Side-chain edits in a nanobody against a Microcystis BrnT family toxin

Target, the toxin or one domain of it: MKFDSFEWDESKRCSNIEKHNVDFEEILDLFDTSLYEIPDNRRGYGEKRTIAFGELEKQVYCLVYTLRGKSCRLISARRANERKRKAYYSFLKGR

Starting nanobody (VHH): QVQLQESGGGLVQAGGSLRLSCAVSGSISSIDTMGWYRQAPGKQREFVASILSDGKTVYRDSVKGRFTISRDNAKNTVYLQMNSLKPEDTAVYYCNAVPNKIVSYRGADAYWGQGTQVTVSS

The predicted pose of the binder on its target:
């Protein structure tokens, strides 16, 4: 396991459900799978963030997190579009 | 010791209404978020609605406009008013209470009720 624990802001969880119809609580098992991770280089963030792609029940998810010590702080989570799905599976084949 | 007790479930005809209640008792100093989840046989538990301590609410898309979540902070009780019920709403409904920012490997910092059965017949 990559992290000792997870955390999130409850209001951020709620807004993520409104925007993306994904509950952070429902996708924690992603971190028990092989993740494809890249740095989140978008401007305006005060902390370093990671974009991660993983699969649960044949659905590829795209999530953003940051590290707080050994704790994973979830920022957002959504279902990957078709382009990101294909990129994820290409990553798995090219390992 | 924290205990959650759901009530108000039952059998109802399609188009009908039910009101669920969930009271939180025991040694808990504050509750940030209260919510409802449901689980139909052979399916994973799914989110239904949440209400934060400041009154903000969020709903699963399929229940928006039909279900209303509310809370009584003095009683540490959350309610789910379910209107225009459909057979697909049939499930065991669970409430939960989140005292603070969640630190959880698999959701261990939230408290959960035992569930109440809602059955919607056609």

Residues are numbered sequentially along each chain. The site includes a helical face of the target (E10, R13, C14, I17, E18) and its N-terminal segment around F6 and W8. The nanobody meets the helix with CDR1, CDR2 and framework residues, and the N-terminal segment with CDR3. All structures and binding outcomes here are computed predictions; none comes from an assay. Each trial edits the current lead, initially the starting nanobody, and is compared with it.

Trial 1. L52F+G107W is predicted to bind much more weakly. L52 in CDR2 rests against target C14, while G107 in CDR3 only grazes target E25. The variant has no reliable pose, and either aromatic ring could be crowding the interface.

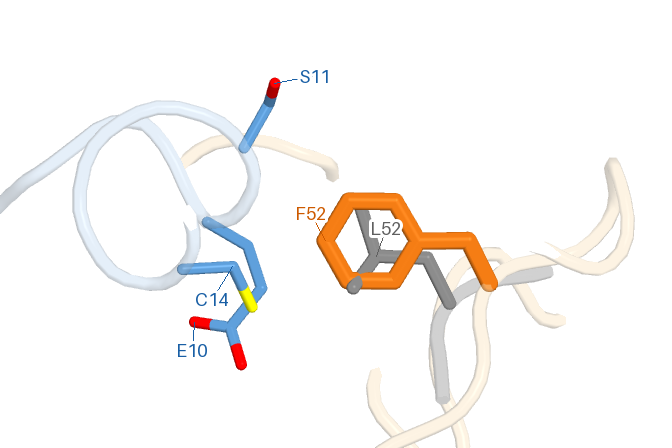
L52F near target E10, S11 and C14, with the old side chain gray, the new one orange and target residues blue. These views use one predicted model apiece and draw its polar contacts as dashes; the description keeps to bonds found in a majority of the models.

Trial 2. L52G+Y105R is computed to be strongly unfavorable. Glycine removes the side chain covering target C14, and arginine puts a charge where CDR3's Y105 lay against target M1. Either loss of nonpolar contact may explain why no dependable pose emerges.

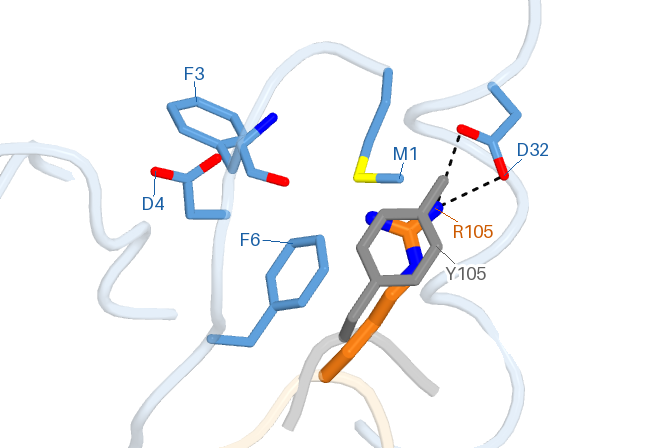
Y105R with target M1, F3, D4, F6 and D32.

Trial 3. S104P is predicted to bind far more weakly. S104 in CDR3 forms a backbone hydrogen bond with target F6. Proline has no amide hydrogen and restricts the backbone, so it may disrupt this pairing, although the new pose is too uncertain to tell.

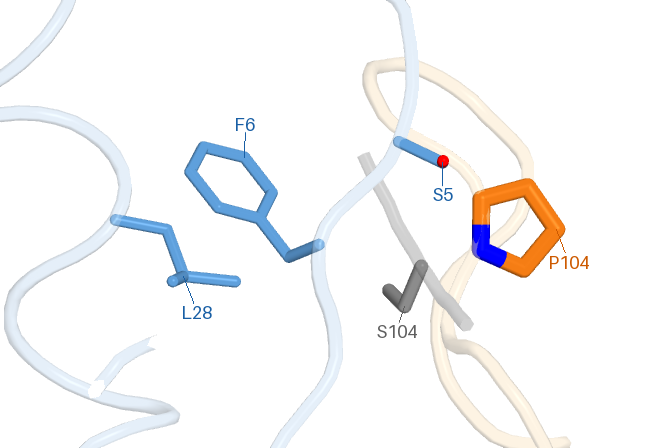
S104P with target S5, F6 and L28.

Trial 4. K101R+Y105E is also computed to be highly unfavorable. Arginine keeps a positive charge in CDR3 close to target R73, and glutamate replaces the ring against target M1. Neither obviously suits its neighbor, and the complex is not reliably modelled.

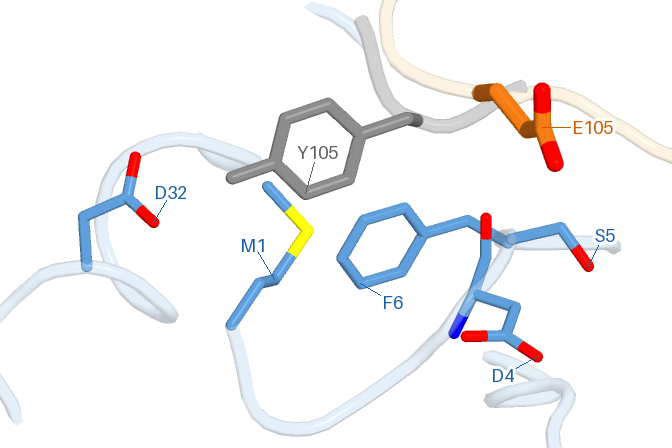
Y105E with target M1, D4, S5, F6 and D32.

Trial 5. D32E+T33Y+Y105F is predicted to bind much more weakly. In CDR1, the binder's D32 skims target E10 and T33 hydrogen-bonds to it. The edits lengthen an acid and add a bulky ring beside that glutamate, while removing the Y105 hydroxyl. With no clear pose, the cause is unresolved.

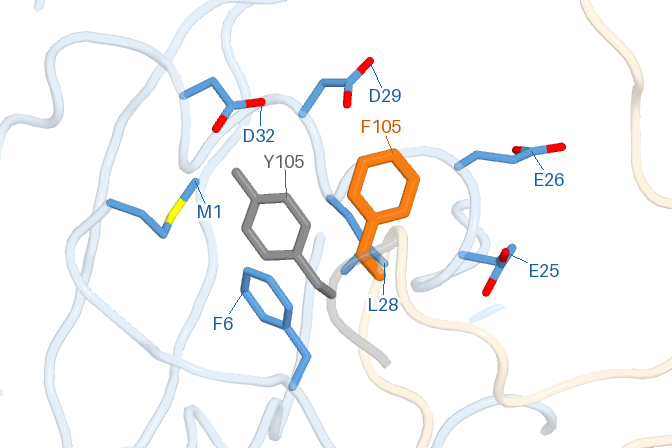
Y105F, overlaid on the earlier pose, with target M1, F6, L28 and D32.

Trial 6. D32E+S50R+V58K is computed to be very unfavorable. In CDR2, S50 hydrogen-bonds to target R13, and V58 sits on target C14, I17 and E18. Arginine may repel R13, and lysine may fit the largely nonpolar patch poorly, but no trustworthy pose confirms either.

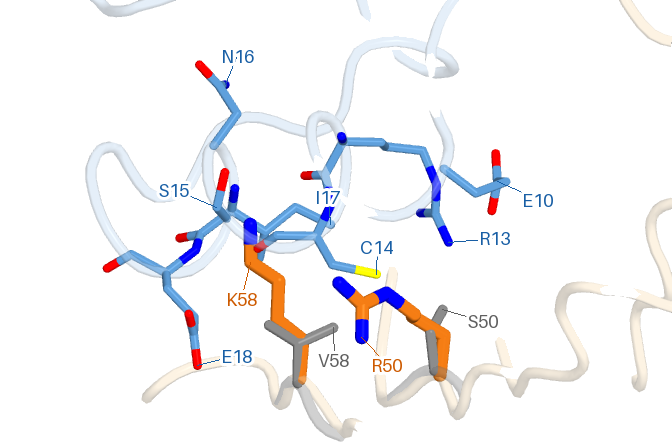
V58K and S50R, overlaid on the earlier pose, with target R13, C14, I17 and E18.

Trial 7. T33N is predicted to bind far more weakly, and leaves the pose uncertain. Asparagine could in principle replace threonine's hydrogen bond to target E10, so polarity alone appears insufficient here. Reach and geometry probably matter.

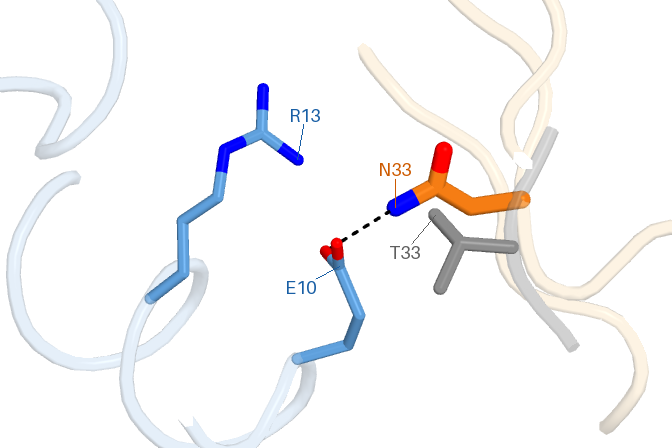
T33N with target E10 and R13.

Trial 8. T33I+K101P+I102T is computed to be unfavorable. It removes the charge near target R73, but also the hydroxyl that bonds to target E10 and part of the CDR3 side chain lying on target W8. The losses may outweigh any relief, though no firm pose results.

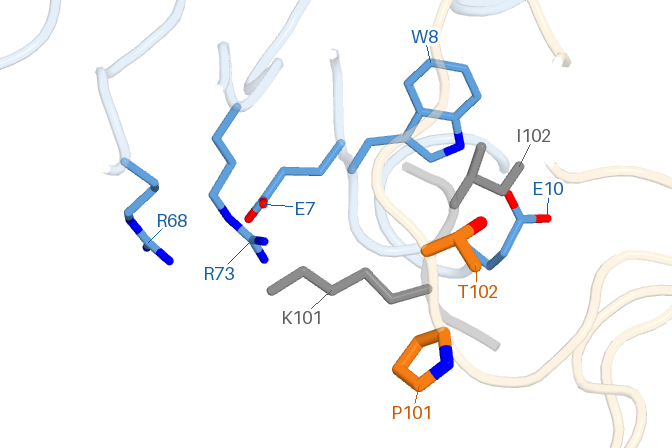
I102T and K101P, overlaid on the earlier pose, with target E7, W8, E10 and R73.

Trial 9. Y105L is predicted to bind about as tightly, and is not kept. The contact with target M1 gives way to glancing contacts with target S5 and F6. The tyrosine ring therefore seems dispensable in this design.

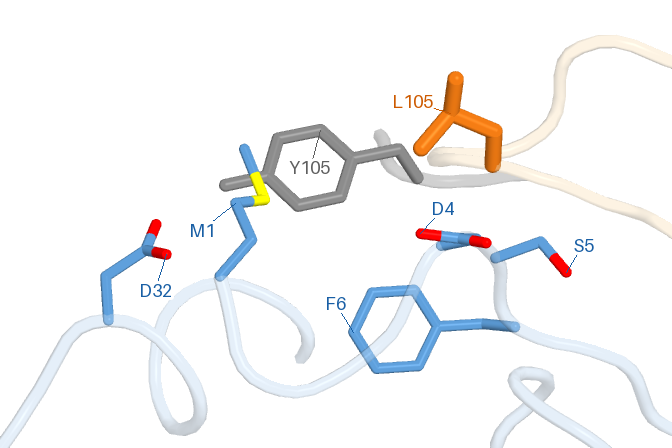
Y105L with target M1, S5 and F6.

Trial 10. S50Y+V58I is predicted to bind much more weakly. Both edits add bulk against the target helix, where serine bonded to R13 and valine covered C14, I17 and E18. Crowding is plausible, but the variant lacks a dependable pose.

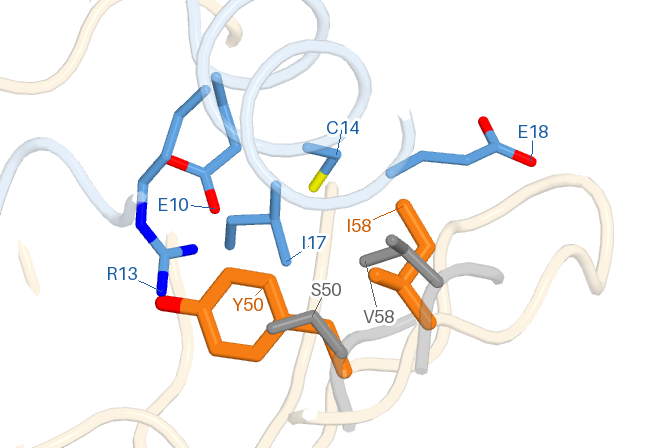
V58I and S50Y with target R13, C14, I17 and E18.

Trial 11. V58W+I102F+Y105W is computed to be unfavorable. Larger aromatic groups replace the side chains touching the target's helix, W8 and M1, respectively. No convincing complex forms in the model, suggesting that at least one does not fit.

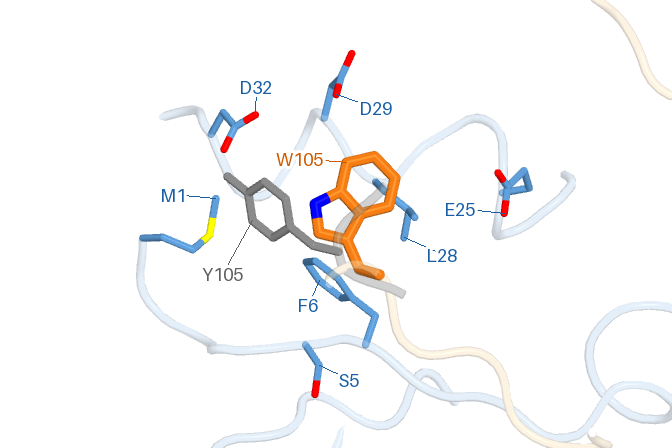
Y105W, overlaid on the earlier pose, with target M1, F6, L28 and D32.

Trial 12. R106D is predicted to bind far more weakly. R106 in CDR3 forms a salt bridge with the target's D32. Reversing the charge would set two acids together, a likely reason that no reliable pose remains. The starting nanobody is still the current lead.

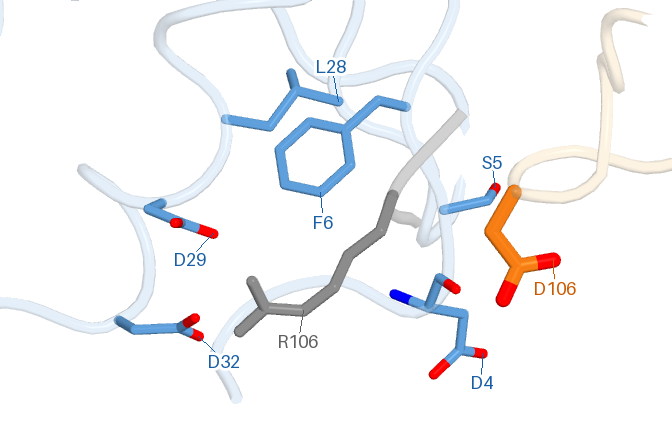
R106D, overlaid on the earlier pose, with target L28, D29 and D32.

Trial 13. D32N is predicted to bind much more tightly and becomes the current lead. Like the aspartate, the binder's new asparagine only brushes target E10, so the gain may come from removing a negative charge near an acidic surface. Elsewhere, framework Y37 now packs against target D23, and Y105 forms a backbone hydrogen bond with target F6.

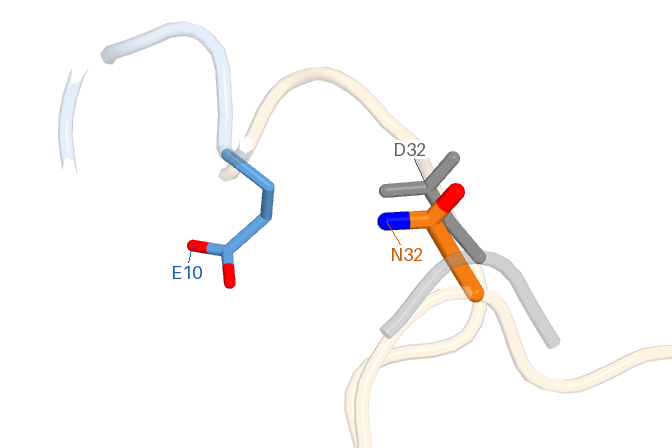
D32N beside target E10.

Trial 14. T33I+G107H is computed to be strongly unfavorable and is discarded. Isoleucine still touches target E10 but cannot hydrogen-bond to it. Histidine gains a hydrogen bond to target E25, where glycine had no steady contact. The framework shifts its contacts: Y37 loses target D23 and Q44 loses target E57, while R60 gains a salt bridge to target E26 and E46 comes near that same acid. The lost hydrogen bonds may outweigh the new interactions.

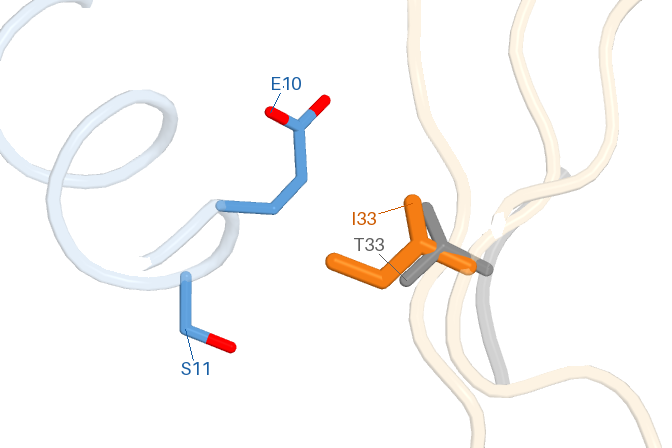
T33I with target E10 and S11, the old binder overlaid on the new pose.

Trial 15. S104P+Y105T+G107H is predicted to bind more tightly, and all three edits enter the current lead. The pose shifts. H107 takes over Y105's backbone bond to target F6 and its packing against target F6, W8 and L28, and also hydrogen-bonds to target E25. T105 pairs with the backbone of target W8. P104 nestles against target E7, W8 and R73, where serine made only light contacts with the strand. The binder's K101 and V103 lose contacts around target E10, while Q44 gains a backbone hydrogen bond to target E57. Proline, unfavorable alone in trial 3, may be accommodated because the loop now pairs in a different register.

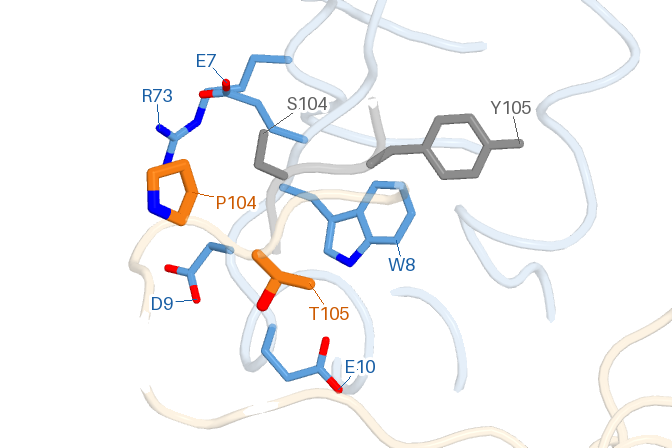
Y105T and S104P with target E7, W8, E10 and R73, the old binder overlaid on the new pose.

Trial 16. T33Q+S50T is computed to be favorable and is carried into the current lead. Q33 hydrogen-bonds to both target E10 and R13, whereas T33 bonded only to E10. T50 gives up serine's bond to R13 and hardly contacts it. T105 also gains a hydrogen bond to target E10, and Q44 packs against target D29. Glutamine's extra reach over asparagine may let it bridge the two charges, but this trial does not separate the edits.

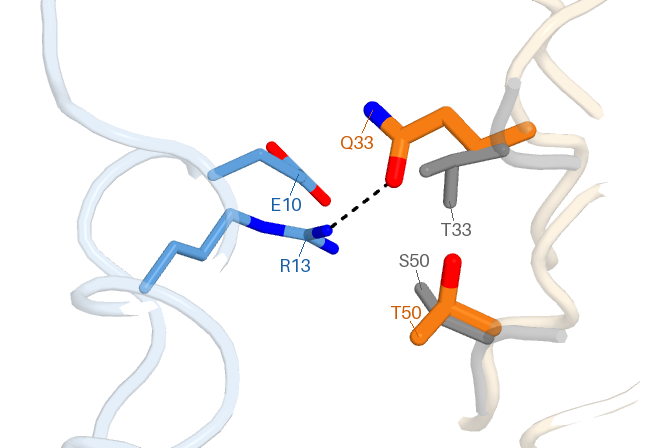
T33Q and S50T with target E10 and R13.

Trial 17. H107G is predicted to bind much more weakly and is not kept. Glycine removes the ring that lies against target F6, W8 and L28 and bonds to target E25, and the pose becomes unreliable. This single reversion suggests that the rearranged CDR3 depends on the histidine.

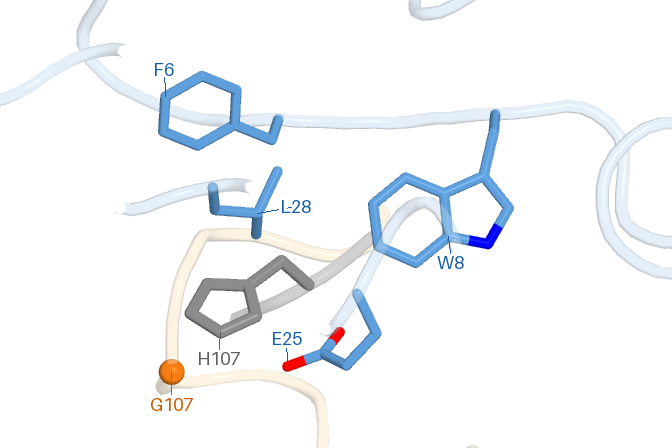
H107G, overlaid on the earlier pose, with target F6, W8, E25 and L28.

The best design is that of trial 16, D32N+T33Q+S50T+S104P+Y105T+G107H. It has a confidently modelled interface and is predicted to bind much more tightly than the starting nanobody.

Final sequence: QVQLQESGGGLVQAGGSLRLSCAVSGSISSINQMGWYRQAPGKQREFVATILSDGKTVYRDSVKGRFTISRDNAKNTVYLQMNSLKPEDTAVYYCNAVPNKIVPTRHADAYWGQGTQVTVSS

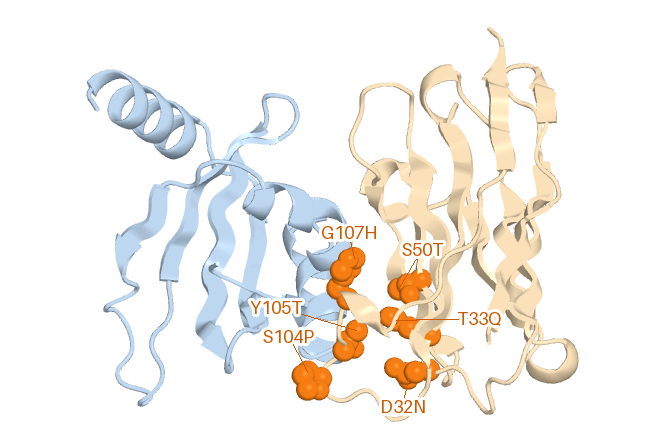
The final complex, with the target pale blue, the binder pale orange and side chains that differ from the start as orange spheres.

Against this target, the predictions favor a CDR3 that pairs with the backbone of target F6 and W8. P104 and T105 serve in combination with H107, whose ring covers the hydrophobic patch while bonding to target E25. Near target E10 and R13, they favor a neutral residue at binder position 32 and a polar side chain able to reach both charges at 33, here glutamine alongside a small hydroxyl residue at 50.

The modelled interface also retains aliphatic L52 and V58 over target C14 and I17, and the salt bridge from K56 to target E18. The framework contributes Y37 against target R13 and D23, F47 against target I17, and R45 paired with target E25, although none of these was edited.

The predictions disfavor acids at binder positions 32 and 106, asparagine at 33, proline at 104 on its own, and loss of H107 from the rearranged loop. Isoleucine or tyrosine at 33 and larger side chains at 50, 52 or 58 also look risky, apart from the small step to T50, though all were tested only alongside other edits.